# Fitting a nanobody to a chagasin domain

The surface covered by this nanobody was mostly β-strand, with a short helical patch and a loop bearing a tryptophan. It offered aromatic rings to lean against, along with acidic and polar side chains for hydrogen bonding. It belonged to a proteinase inhibitor I42 chagasin domain-containing protein from Methanomicrobiales.

Target sequence: MCLLGAGCTSQPTEEGTPTATPTPAETATPAPAAEYVFNETNNNETVTLPAGSEITISLDENPTTGYEWNVTSSAGLEYVNDTYIAPETGLVGAGGVHVWEYTAAEKGAGEFSAIYKRSWEETTGNETTFSMTFTIE

Starting nanobody: QVQLQESGGGLVQAGGSLRLSCAVSGIDFSNSALYWYRQAPGKQRELVAIIYKTGITLYADSAKGRFTISRDNTKNTVYLQMDNLKPEDTAVYYCNAKYRGRHYWGQGTQVTVSS

All structures and outcomes here were computed from modelled interfaces, not measured. Residues are numbered sequentially along each chain, without an antibody numbering scheme. Each candidate was made from, and compared with, the best design so far.

1. Against the target, p.Thr54Leu made for a worse predicted binder. The binder's Thr54, in CDR2, had grazed target Thr83, whereas leucine found no lasting contact. The extra hydrocarbon apparently had nothing to rest on.

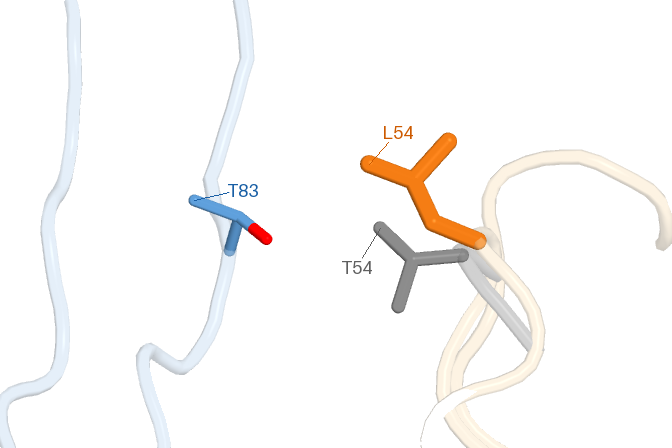
The p.Thr54Leu replacement near target Thr83, with the old side chain in gray, the new one in orange and target residues in blue. Each close-up shows one of several predicted models, with close polar atoms joined by dashes; the description keeps to bonds found in a majority of the models.

2. With p.Tyr52Thr present, the modelled hold on the target loosened. The CDR2 tyrosine had lain against target Tyr84, which threonine only brushed. A short side chain probably could not replace the broad contact between rings.

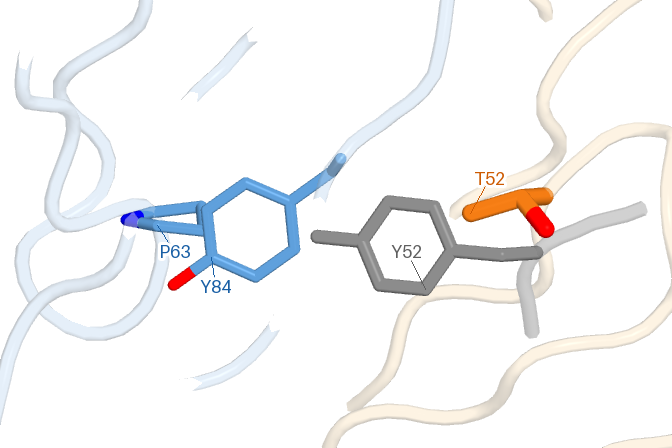
The p.Tyr52Thr replacement with target Pro63 and Tyr84.

3. With p.Lys98Asn + p.His103Leu, the candidate ranked far lower as a predicted binder. In CDR3, Lys98 had formed a salt bridge to target Glu61 and a hydrogen bond to the target's Trp69 backbone. The binder's His103 had hydrogen-bonded to target Glu68 and rested against Ser119. No reliable complex emerged, and either replacement could have been responsible.

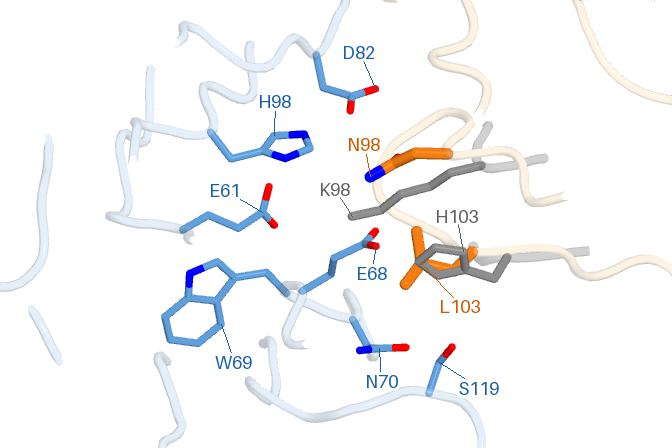
The p.Lys98Asn + p.His103Leu replacements amid target residues including Glu61, Glu68, Trp69 and Ser119.

4. It seemed that p.Lys53Arg + p.Thr54Val was unfavorable to predicted binding. In CDR2, Lys53 had donated hydrogen bonds to target Asn81 and the Asp82 backbone. Arginine kept the charge but merely leaned on Asn81, while valine grazed target Thr83 as threonine had. The lost bonds may explain the decline.

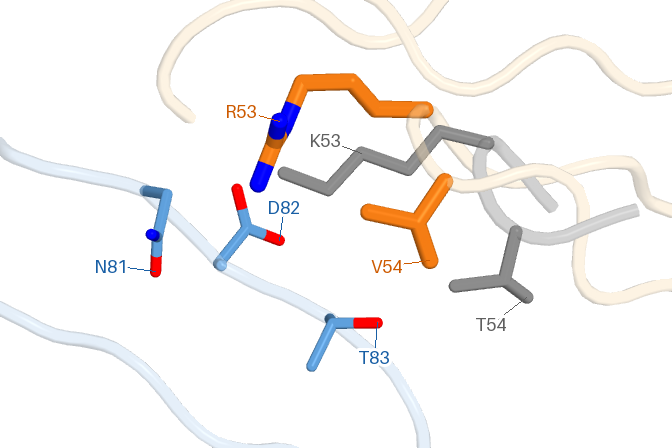
The p.Lys53Arg + p.Thr54Val replacements with target Asn81, Asp82 and Thr83.

5. For the p.Tyr52Leu + p.Leu58Ile variant, computed affinity declined sharply. Both original CDR2 residues had pressed against target Tyr84, and the candidate could not be placed with confidence. Staying hydrophobic was apparently not enough.

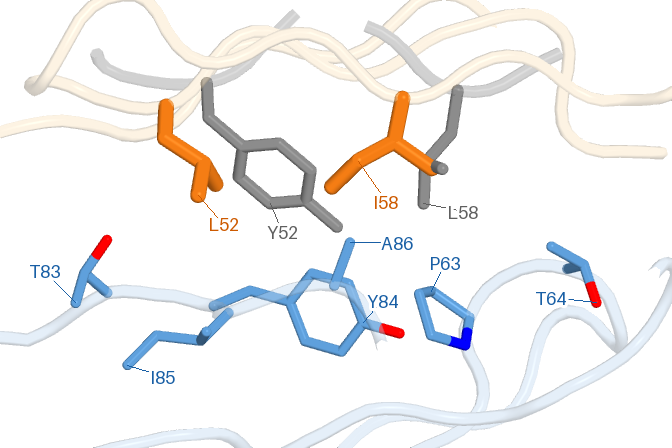
The p.Tyr52Leu + p.Leu58Ile replacements amid target residues including Pro63, Thr64 and Tyr84.

6. With p.Lys53Tyr + p.Ile56Thr, the binder was predicted to grip better. Tyrosine traded the lysine's hydrogen bonds for contact across target Asn81 and Thr83, and threonine brushed target Tyr84, where isoleucine had made no consistent contact. The binder's Thr54 settled against Thr83, while its Lys98 lost the salt bridge to Glu61. A broader CDR2 footprint may have outweighed the lost polar bonds. Both replacements were carried forward.

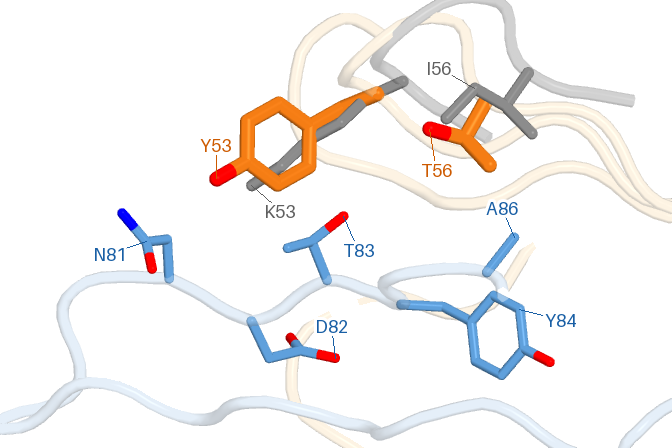
The p.Lys53Tyr + p.Ile56Thr replacements amid target residues including Asn81, Thr83 and Tyr84.

7. The pair p.Tyr53Thr + p.His103Leu made for a far worse predicted binder. It removed the ring covering target Asn81 and Thr83 along with a hydrogen bond partner for target Glu68. The binding position became uncertain, as in the earlier candidate carrying Leu103, though neither isolated that replacement.

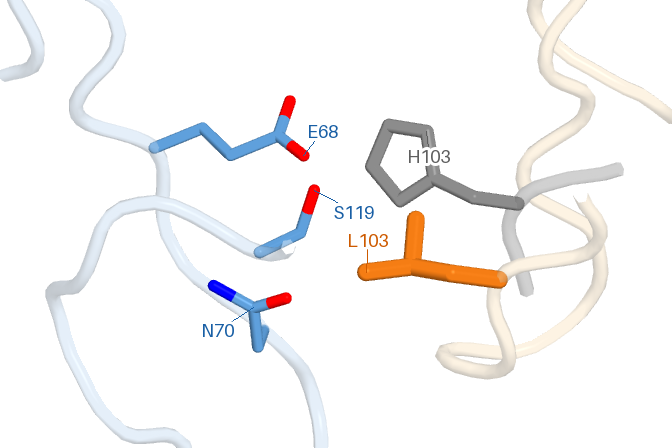
The p.His103Leu replacement with target Glu68, Asn70 and Ser119.

8. With p.Thr56Pro + p.Arg100Tyr present, the modelled hold loosened greatly. Proline still grazed target Tyr84, and the new CDR3 tyrosine met target Tyr79 as arginine had. The binder's Thr54 gained a hydrogen bond to target Thr83, while its Tyr53 lost touch with that residue. These modest shifts did not explain so large a drop.

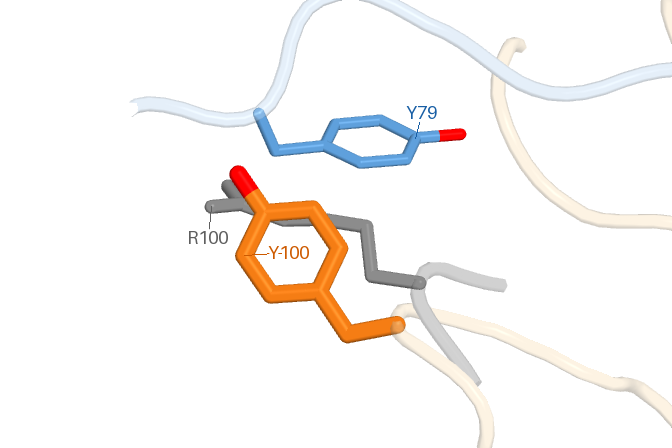
The p.Arg100Tyr replacement beside target Tyr79.

9. With p.Arg100Pro + p.His103Gly, the candidate fell far below the best design so far in predicted binding. The side chains that had met target Tyr79, Glu68 and Ser119 were gone, and no dependable arrangement was found. Proline restricts a backbone and glycine frees it, so CDR3 may also have changed shape.

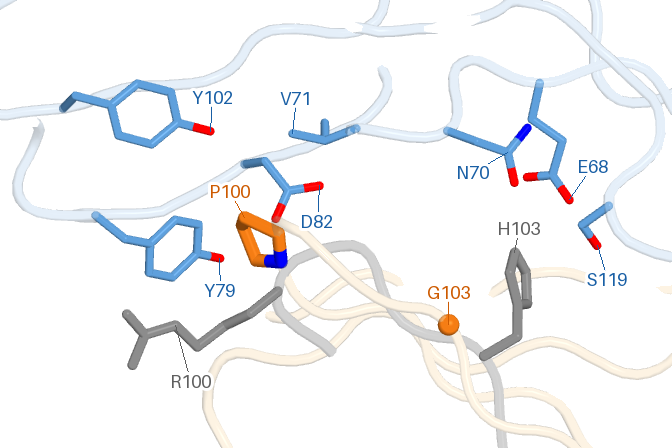
The p.Arg100Pro + p.His103Gly replacements amid target residues including Glu68, Tyr79 and Ser119.

10. In the model, p.Tyr52Trp + p.Thr54Ala was unfavorable to binding. Tryptophan still met target Tyr84, but alanine gave up the contact with target Thr83. The binder's Tyr53 also came away from Asn81, and its Leu58 from Tyr84. The larger ring may have displaced its neighbors, although alanine could share the blame.

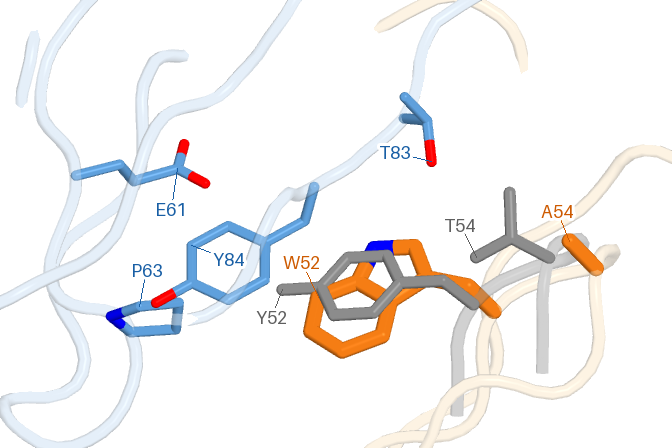
The p.Tyr52Trp + p.Thr54Ala replacements with target Glu61, Pro63, Thr83 and Tyr84.

11. For the p.Arg102Lys + p.His103Tyr variant, computed affinity improved greatly. Neither arginine nor lysine at binder position 102 engaged the target consistently. Tyrosine kept histidine's hydrogen bond to target Glu68 and its contact with Ser119, while the binder's Lys98 lost its bond to the Trp69 backbone. The phenol may have fitted better, but the contacts alone did not account for the gain. Both replacements were kept.

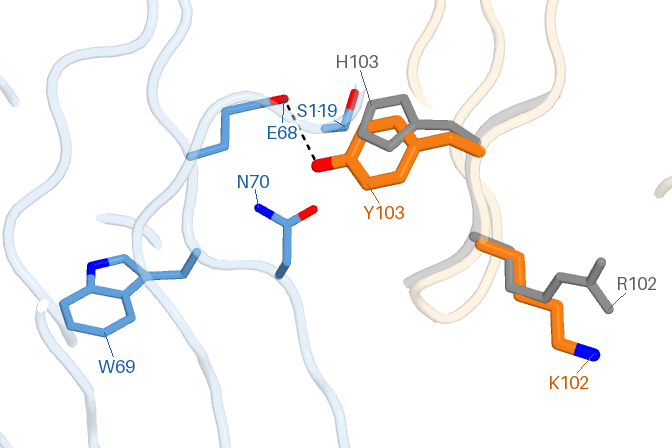
The p.Arg102Lys + p.His103Tyr replacements with target Glu68, Trp69, Asn70 and Ser119.

12. With p.Leu58Phe, the binder was expected to grip far worse. By now, Leu58 nestled against target Pro63, Thr64 and Tyr84. Phenylalanine left the complex poorly defined, suggesting too little room for a rigid ring.

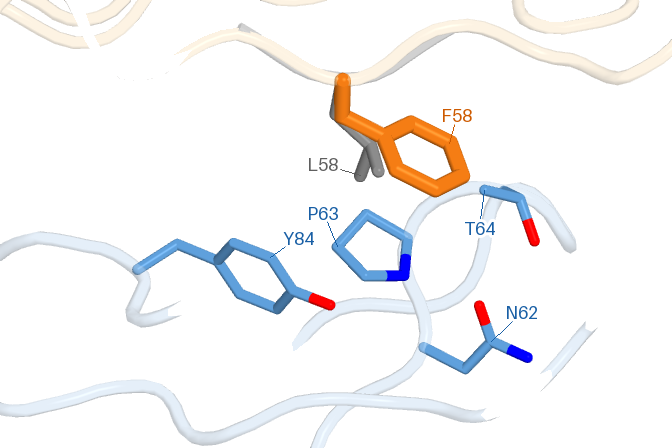
The p.Leu58Phe variant laid onto the earlier design's pose, with target Asn62, Pro63, Thr64 and Tyr84.

13. Against the target, p.Tyr52Thr + p.Leu58Ile made for a much worse predicted binder. The ring facing target Tyr84 was removed, and the side chain meeting Pro63, Thr64 and Tyr84 now branched closer to the backbone. No trustworthy placement resulted. Since Thr52 had already hurt alone, isoleucine's share remained unclear.

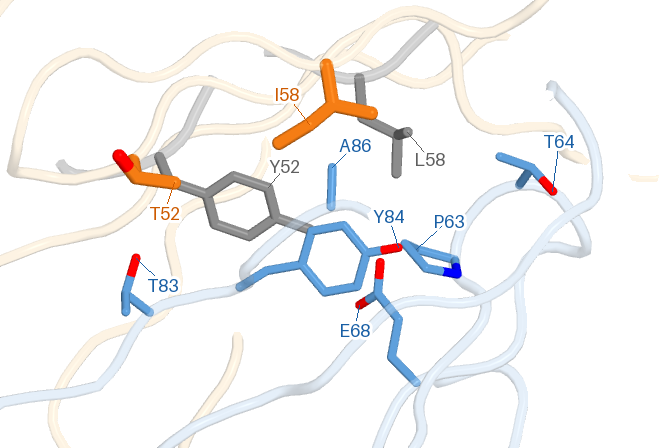
The p.Tyr52Thr + p.Leu58Ile replacements amid target residues including Pro63, Thr64 and Tyr84.

14. With p.Ile50Met + p.Thr56Met present, the modelled hold weakened severely. In CDR2, Ile50 had rested on target Pro63 and Thr56 had skimmed target Tyr84. The model could not settle on a complex, perhaps because longer, more flexible side chains fitted this patch poorly.

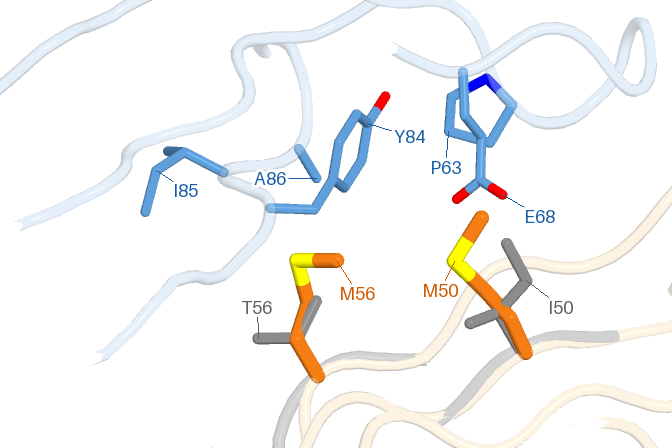
The p.Ile50Met + p.Thr56Met variant laid onto the earlier design's pose, with target residues including Pro63 and Tyr84.

15. With p.Tyr52Val, the candidate ranked far lower in predicted binding. Exchanging the ring against target Tyr84 for a small hydrophobic group was enough to leave the docking uncertain. Like threonine, valine probably lacked the necessary reach and flat surface.

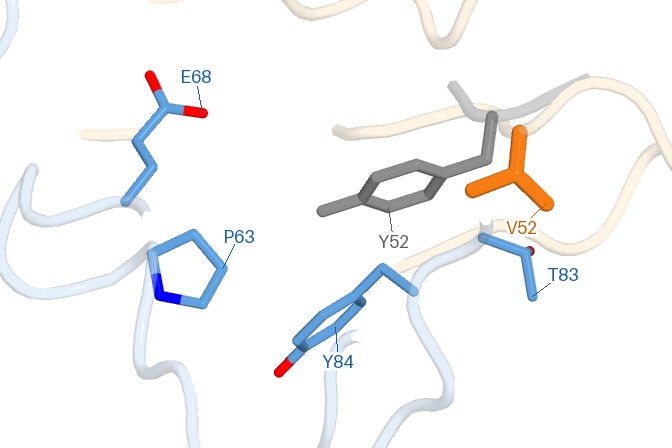
The p.Tyr52Val replacement with target Pro63, Glu68, Thr83 and Tyr84.

16. Judging by the prediction, p.Tyr35Asp was strongly unfavorable to binding. This CDR1 tyrosine had both touched and hydrogen-bonded to target Glu68, whereas aspartate put a negative charge close to that acid. The binder's Lys98 gained a salt bridge to Glu68 and its Tyr103 met target Asn70, but these apparently could not offset the lost tyrosine and likely repulsion.

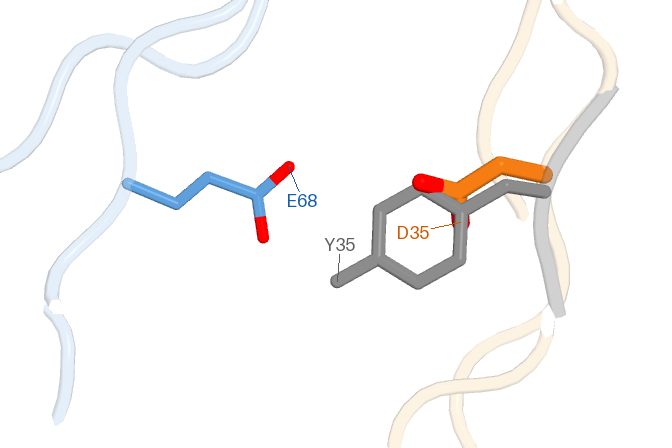
The p.Tyr35Asp replacement beside target Glu68.

17. For the p.Gly101Leu variant, computed affinity improved. This CDR3 glycine had made no lasting contact, but leucine reached target Val71 and Tyr79, plausibly covering unused hydrophobic surface. The binder's Lys98 also gained a salt bridge to target Asp82, while its Thr54 left Thr83. The replacement was carried forward.

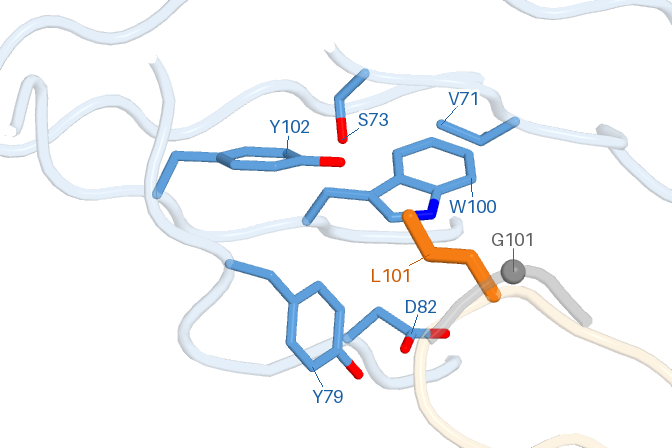
The p.Gly101Leu replacement amid target residues including Val71, Tyr79 and Asp82.

18. With p.Tyr35Asp + p.Tyr53Phe, the binder was predicted to grip worse. Aspartate abandoned tyrosine's bond to target Glu68, and the binder's framework Gln44 lost a hydrogen bond to target Arg118. Phenylalanine touched target Asn81 and Thr83, where tyrosine had lately touched only Thr83. Aspartate was the likelier cause, having already hurt alone.

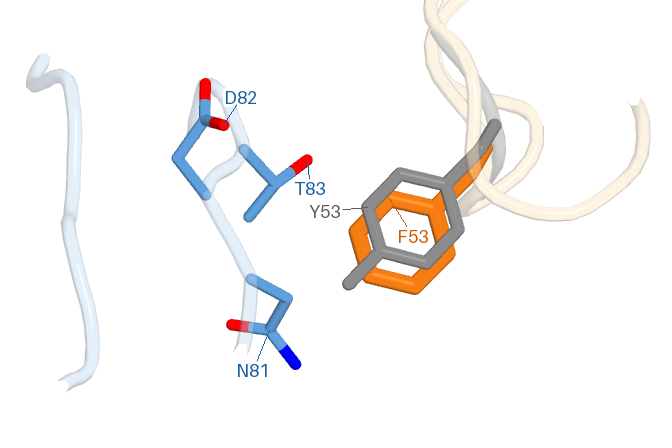
The p.Tyr53Phe replacement with target Asn81, Asp82 and Thr83.

The best design overall was candidate 17, carrying p.Lys53Tyr + p.Ile56Thr + p.Gly101Leu + p.Arg102Lys + p.His103Tyr. Its interface was confidently modelled, and its predicted binding was far better than that of the starting nanobody.

Final nanobody: QVQLQESGGGLVQAGGSLRLSCAVSGIDFSNSALYWYRQAPGKQRELVAIIYYTGTTLYADSAKGRFTISRDNTKNTVYLQMDNLKPEDTAVYYCNAKYRLKYYWGQGTQVTVSS

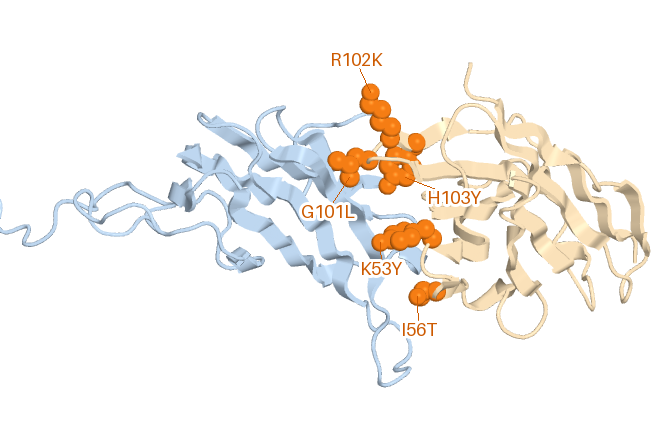
The final complex, with the target in pale blue, the binder in pale orange and side chains that differ from the start as orange spheres.

For this target, the predictions favored hydrogen bond donors at Glu68, supplied by the binder's Tyr35 and Tyr103. Around target Pro63, Thr64 and Tyr84, they favored a closely fitted cluster of binder Ile50, Tyr52 and Leu58. An aromatic ring at binder position 53 appeared to suit target Thr83, though that gain came together with Thr56. In CDR3, hydrophobic Leu101 covered target Val71 and Tyr79, with binder Arg100 also against Tyr79 and Lys98 pairing with target Asp82.

The binder's framework contributed too, although it was never varied: Tyr37, Arg45 and Trp105 met target Trp120, Leu47 met Thr64, and Gln44 bonded to Arg118.

The predictions argued against an acid at binder position 35, a small side chain at 52, leucine at 54 and phenylalanine at 58. Leucine or glycine at 103 also looked risky, though each was tested only alongside another replacement.